# Design review: a minibinder for a DUF2442 domain-containing protein

The target is a DUF2442 domain-containing protein.

Target sequence: MNTLAIKFDDHAVDVSFTKTSLHFVLADGREISAPLEWFPRLRDATDDERKNWRFIGNGLGVHWSKIDEDVSVKALMKGTD

Starting binder: LRELMRRYSEAQNEYARLVDEAYAMPGDPEILRRIRNKIREFRRQRAEFRRMLAAPASPPEAKLLQDAIDFLTFAIRMFRKLLKKLQ

This is the structural model for those sequences.
């Protein structure tokens, strides 16, 4: 809920992994971490498969081509899949 | 081509707005209908871009077409997920 004149930018500018999490940095400076358990294909992927990603729509989403997985920044922000 | 860039940017904006509206008003029949219509529109645009990619005018155009095709594929998937969740 945004009732103030705060400018959000839900485009990802960086993607990374920890041992247990998928991590995004957004253009507005916010950071989002989500458990890898939410993304079984990414959780079970090799390092090579995880590294093979690209931004979609200038950061509205991220696509992992080798495992055909898409992650939506907006879906993560809403807490839904 | 400037026109292709404009169409891609417009599609991104339309996607972002409609997703925001869908989450703001879950289950709104008008929003759901707009999502269904947008899926059809995006499928038509993607088919057009795929035909253009078969004979691109330049390497920058080929890249832009591929980026647009990838975005439309992503957006269609996200819209289909959203429809399943909200119907």
């Amino acid at each position: 809920m945004n009732t103030l004149a705060i400018k959000f930018d839900d485009h990802a500018v960086d993607v990374s992994f920890t041992k247990t999490s998928l991590h995004f940095v957004l253009a507005d400076g916010r950071e989002i971490s989500a458990p890898l358990e939410w993304f079984p294909r990414l959780r079970d992927a090799t390092d090579d498969e995880r590294k093979n990603w690209r931004f979609i729509g200038n950061g509205l989403g991220v696509h992992w081509s080798k495992i055909d997985e898409d992650v939506s920044v907006k879906a993560l922000m809403k807490g839904t899949d | 081509l400037r026109e292709l860039m404009r169409r891609y940017s417009e599609a991104q904006n339309e996607y972002a707005r409609l997703v925001d509206e869908a989450y703001a008003m879950p289950g709104d029949p008008e929003i759901l209908r707009r999502i269904r219509n947008k899926i059809r529109e995006f499928r038509r645009q993607r088919a057009e871009f795929r035909r253009m990619l078969a004979a691109p005018a330049s390497p920058p155009e080929a890249k832009l077409l591929q980026d647009a095709i990838d975005f439309l594929t992503f957006a269609i998937r996200m819209f289909r997920k959203l429809l399943k969740k909200l119907q």

All structures and binding effects described here are computed predictions, not laboratory measurements.

## Round 1

The binder changes Y to I at position 15 in helix 1 and F to Y at position 71 in helix 3. Both original rings touch target L60, and F71 also meets target I56 and G57.

Predicted affinity falls sharply, and the starting design remains the baseline. The variant cannot be placed reliably on the target. Losing one ring or adding a hydroxyl to the other may disrupt nonpolar packing.

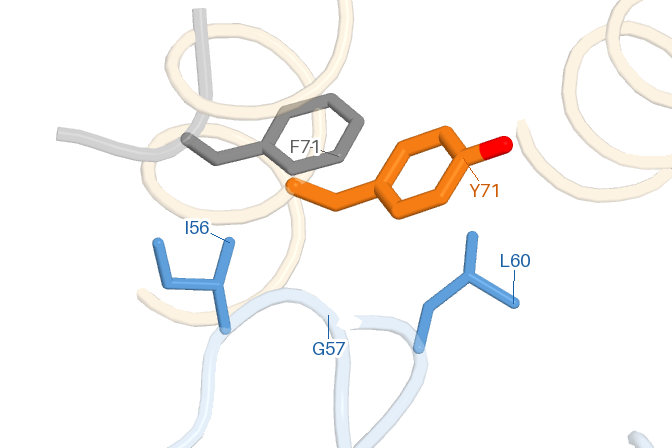
F to Y at position 71, with the old side chain gray, the new one orange, and target I56, G57 and L60 blue. These views use one predicted model apiece and draw its polar contacts as dashes; a bond that most other predictions lack is treated as absent in the text.

## Round 2

The substitutions are Q to T at position 12, V to I at 19 and R to N at 77. Binder Q12 touches target G57 and L60 and hydrogen-bonds to N58. Binder V19 meets target K74, while R77 forms salt bridges with target D68 and D70.

The set is expected to reduce affinity and is dropped. T12 keeps only target L60, I19 still meets target K74, and N77 just grazes target D70. The lost salt bridges and hydrogen bond are plausible causes.

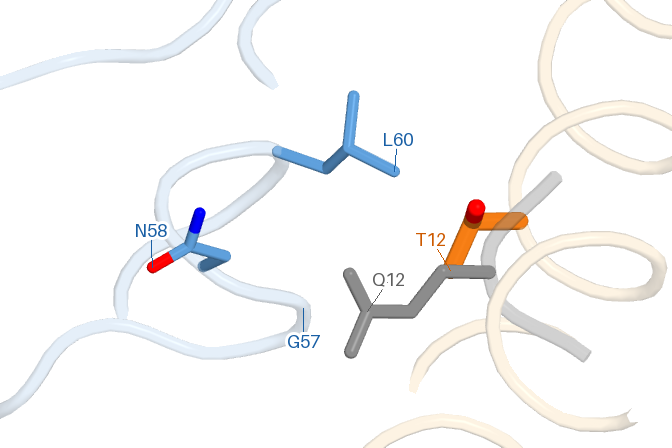
Q to T at position 12, beside target G57, N58 and L60.

## Round 3

Helix 3 takes D to W at position 67 and D to Y at 70. Both aspartates form salt bridges with target R54.

Predicted binding is greatly reduced, so the baseline stands. No dependable complex emerges, perhaps because bulky neutral rings crowd the arginine and deprive it of acidic partners.

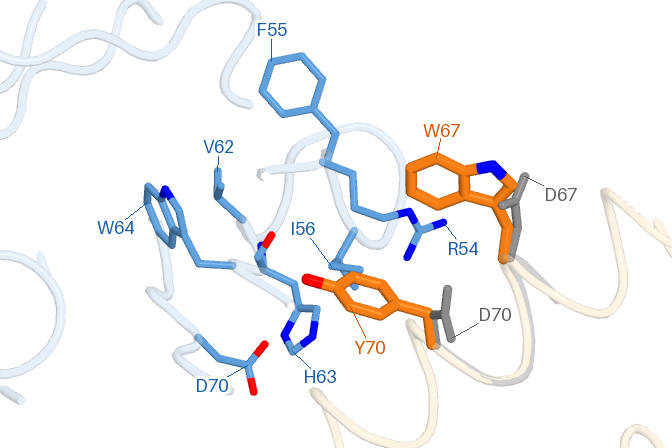
D to W at position 67 and D to Y at 70, overlaid on the baseline pose near target R54 and I56.

## Round 4

This round tries Q to M at position 12 and R to K at 77. Q12 contacts target G57, N58 and L60, and R77 pairs with target D68 and D70.

Predicted affinity rises, and both substitutions enter the baseline. M12 lies against the same three residues without the hydrogen bond, and K77 keeps both salt bridges. Binder K81 gains a hydrogen bond to the backbone of target D81, with which binder K85 forms a salt bridge. Flexible, nonpolar methionine may suit the surface around target L60, although this round cannot separate the two changes.

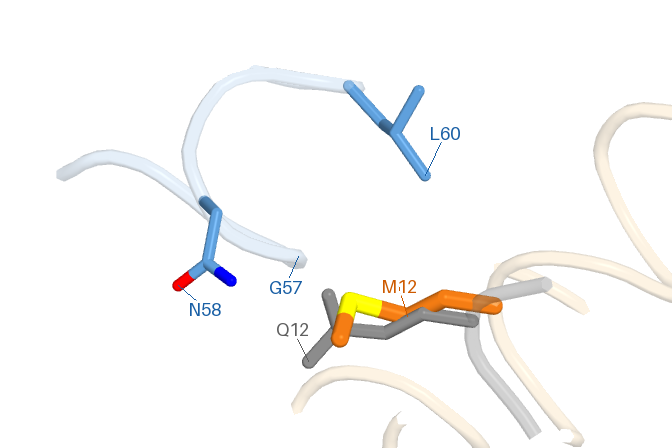
Q to M at position 12, beside target G57, N58 and L60.

## Round 5

The binder takes E to A at position 10 in helix 1 and I to V at 31 in helix 2. Neither original residue consistently touches the target.

Predicted binding is essentially unchanged, and neither substitution is kept. The new residues also stay clear of the target, which probably explains the tolerance.

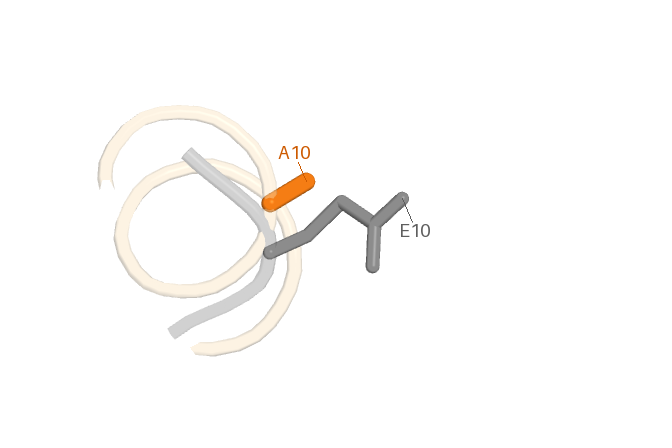
E to A at position 10, with no target residue nearby.

## Round 6

Y to R at position 15 accompanies K to H at 77. Y15 rests against target L60, and K77 bridges target D68 and D70.

The pair is predicted to diminish binding severely and is discarded. Its position on the target is uncertain. Arginine puts charge beside a leucine, while the shorter, mostly neutral histidine is probably a poor partner for two aspartates.

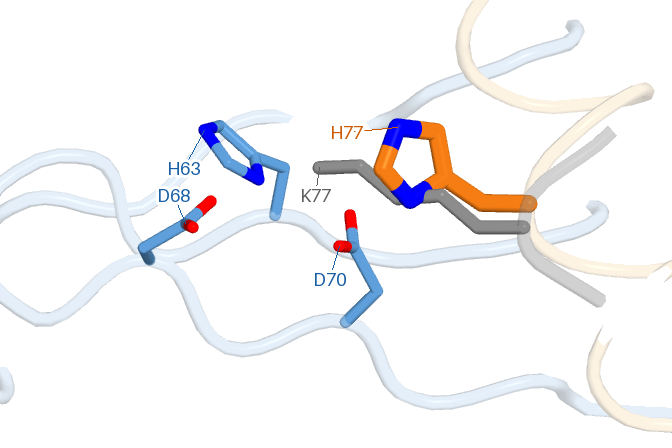
K to H at position 77, overlaid on the baseline pose near target H63, D68 and D70.

## Round 7

Helix 1 receives M to Q at position 12, A to S at 16 and V to A at 19. M12 covers target G57, N58 and L60. V19 contacts target K74, which A16 only brushes.

Predicted affinity stays about level, leaving the baseline in place. Q12 retains target G57 and L60, S16 grazes target L60 and K74, and A19 makes no lasting contact. Binder Y15 gains a hydrogen bond to target S72, possibly offset by lost bonds to target T80 and D81.

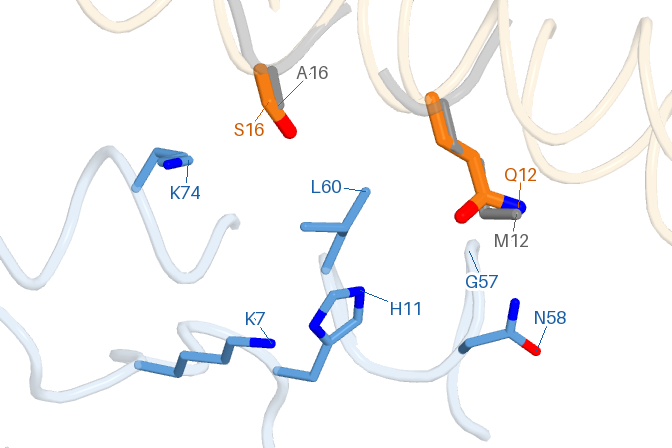
M to Q at position 12 and A to S at 16, near target G57, N58, L60 and K74.

## Round 8

The changes are D to Q at position 20, Y to Q at 23 and F to V at 71. D20 forms a salt bridge with target K74, Y23 contacts target A75, K78 and T80, and F71 touches target I56 and G57.

Predicted affinity decreases steeply, and the baseline holds. With no credible bound arrangement, the cause is unclear, though removing an ion pair and two rings could strip away much of the interface.

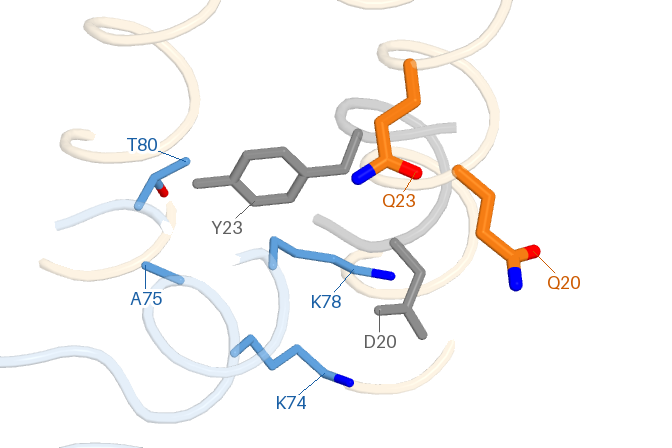
D to Q at position 20 and Y to Q at 23, overlaid on the baseline pose near target K74, A75, K78 and T80.

## Round 9

Y to F at position 8 joins F to L at 71. Y8 skims target G57 and N58, while F71 sits against target I56 and G57.

Predicted binding is reduced, and neither is retained. The binder shifts, with both new residues reaching target L4. L71 keeps the phenylalanine's partners, but binder M12 loses target G57 and L60, which may account for the decline.

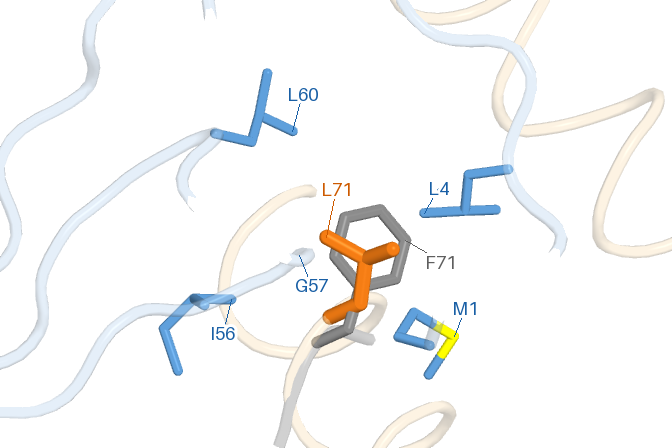
F to L at position 71, among target M1, L4, I56, G57 and L60.

## Round 10

A to S at position 16 and V to A at 19 return, now with M12 retained. Both original residues meet target K74, A16 only lightly.

The pair is expected to enhance affinity and joins the baseline. S16 and A19 make only glancing contacts, but binder Y15 hydrogen-bonds to target S72 and binder Y23 reaches target K74. A smaller residue at 19 may let these rings settle closer. Round 7 differs only at position 12, so the predictions favor methionine over glutamine there.

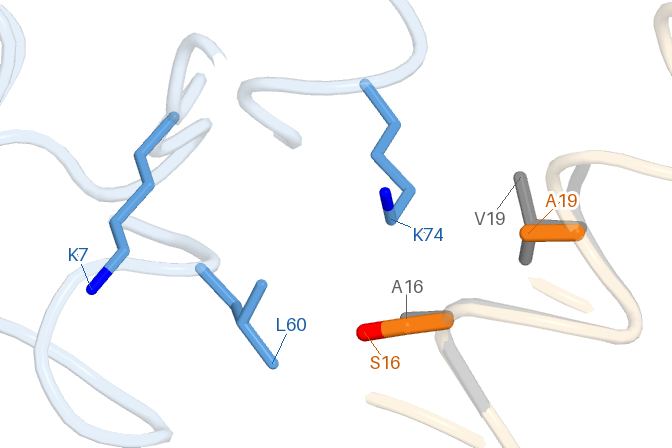
A to S at position 16 and V to A at 19, near target K7, L60 and K74.

## Round 11

This variant carries M to L at position 12, D to K at 70 and F to Y at 74. M12 touches target G57 and L60, and binder D70 pairs with target R54. F74 nestles among target I56, L60, G61, D70 and S72.

Predicted affinity falls far below the baseline, which stays. No binding mode is well supported. Lysine may repel target R54, and the added hydroxyl may not fit the closely surrounded site at 74.

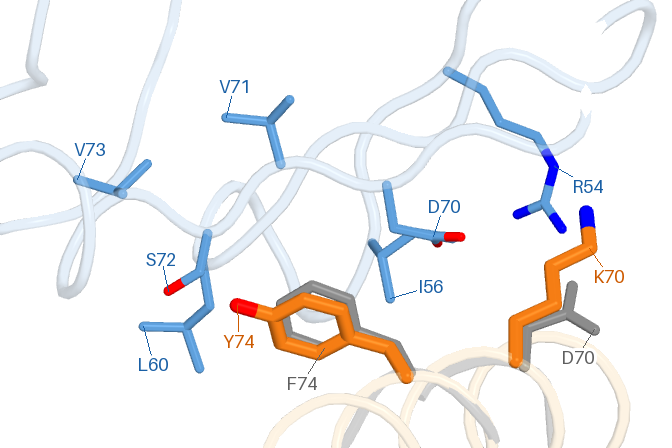
D to K at position 70 and F to Y at 74, overlaid on the baseline pose near target R54, I56, L60 and S72.

## Round 12

Here D to M at position 20 and D to S at 70 accompany F to Y at 74. The aspartates pair with target K74 and R54 respectively, and F74 lies across the target's strands.

A large decrease in predicted affinity rules the set out, and the binder's placement is unresolved. Tyrosine at 74 is again a suspect, but losing two salt bridges could suffice.

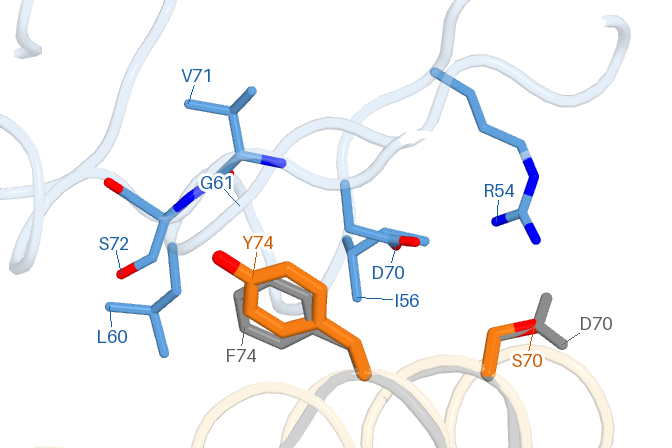
D to S at position 70 and F to Y at 74, overlaid on the baseline pose near target R54, I56, G61 and S72.

## Round 13

The substitutions are D to R at position 20 and F to P at 71. D20 pairs with target K74, and F71 contacts target I56 and G57.

They are expected to reduce affinity greatly and are set aside. No trustworthy complex results. Arginine probably repels target K74, while proline removes the aromatic ring and may distort helix 3.

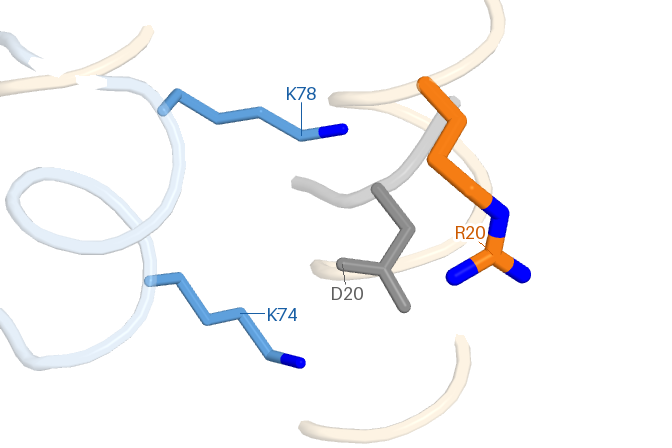
D to R at position 20, overlaid on the baseline pose near target K74 and K78.

## Round 14

Each helix changes once: M to E at position 5, I to L at 35 and K to R at 84. None of the original residues has a persistent target contact.

Predicted affinity increases, making this the baseline. The replacements also lack such contacts, so the interface does not explain the gain.

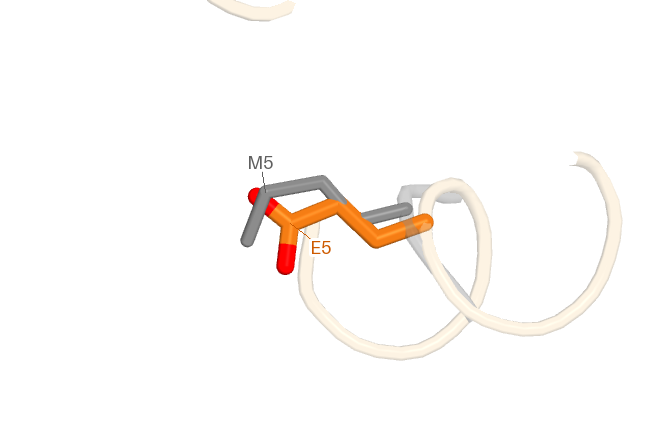
M to E at position 5, with no target residue nearby.

## Round 15

The round combines Y to T at position 15, F to I at 71 and K to T at 77. Y15 engages target L60 and S72, F71 meets target I56 and G57, and K77 bridges target D68 and D70.

Predicted binding is much reduced, and the baseline is kept. The variant finds no convincing position. All three replacements are shorter and β-branched, which could cost both reach and helix stability.

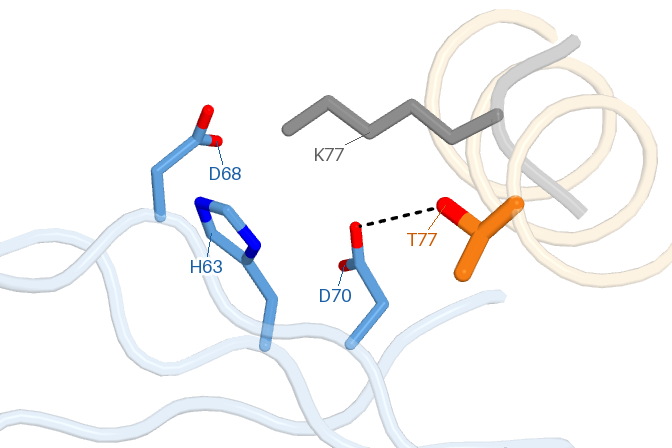
K to T at position 77, near target H63, D68 and D70.

## Round 16

Y to M at position 23 comes with K to G at 81. Y23 spans target K74, A75, K78 and T80, while K81 hydrogen-bonds to the backbone of target D81.

Predicted affinity falls heavily, and both are dropped. M23 keeps every partner except target T80, G81 makes no stable contact, and binder K85 loses its bonds to target T80 and D81. Releasing the target's C-terminal tail is a likely cause.

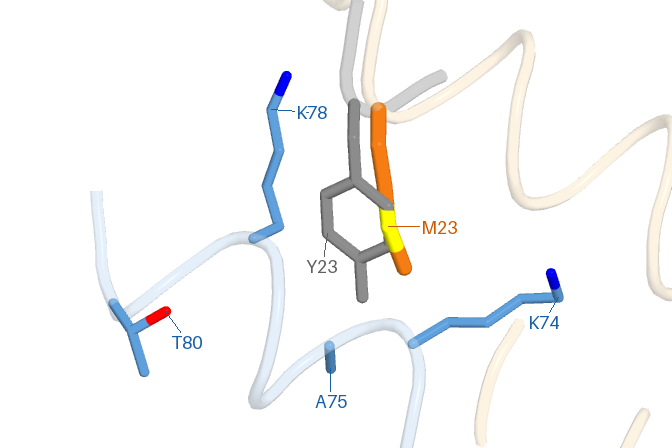
Y to M at position 23, beside target K74, A75, K78 and T80.

## Round 17

The binder takes M to S at position 12, Y to F at 23 and F to Y at 71. M12 touches target G57 and L60, Y23 spans target K74, A75, K78 and T80, and F71 meets target I56 and G57.

The combination is predicted to diminish binding strongly and is not adopted. S12 only skims target L60, F23 loses target K74 and T80, and binder Y15 parts from target L60 and S72. Y71 keeps both contacts, suggesting that the damage lies mainly along helix 1.

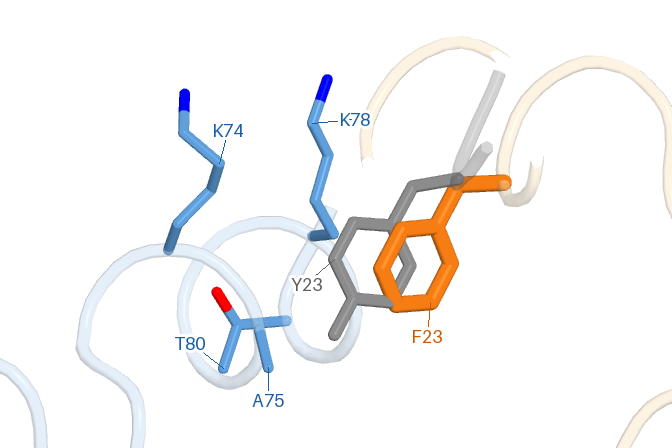
Y to F at position 23, beside target K74, A75, K78 and T80.

## The resulting design and what the target favors

The best design comes from round 14, with predicted binding greatly improved over the start. It carries E5, M12, S16, A19, L35, K77 and R84.

Final binder: LRELERRYSEAMNEYSRLADEAYAMPGDPEILRRLRNKIREFRRQRAEFRRMLAAPASPPEAKLLQDAIDFLTFAIKMFRKLLRKLQ

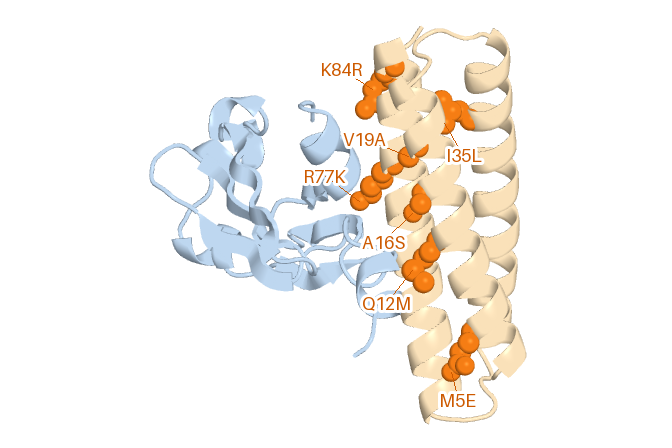
The final complex, with the target pale blue, the binder pale orange and side chains that differ from the start as orange spheres.

The predictions favor a nonpolar center, with binder M12, Y15, F71 and F74 covering the patch around target I56, G57 and L60, and binder M78 against target D70 and S72. Tyrosine suits position 15, where it bonds to target S72, and position 23, where it reaches from the target's helix to T80. Small residues at 16 and 19 appear to support both rings.

Around that center, they favor complementary charges: acids at binder 20 and 70 facing target K74 and R54, a base at 77 facing target D68 and D70, and lysines at 81 and 85 holding the target's tail.

They disfavor variants that remove or reverse these charges, replace the interface rings, or add hydroxyls to F71 or F74. Because every round combines substitutions, most of these preferences are inferences, and methionine over glutamine at position 12 has the most direct support.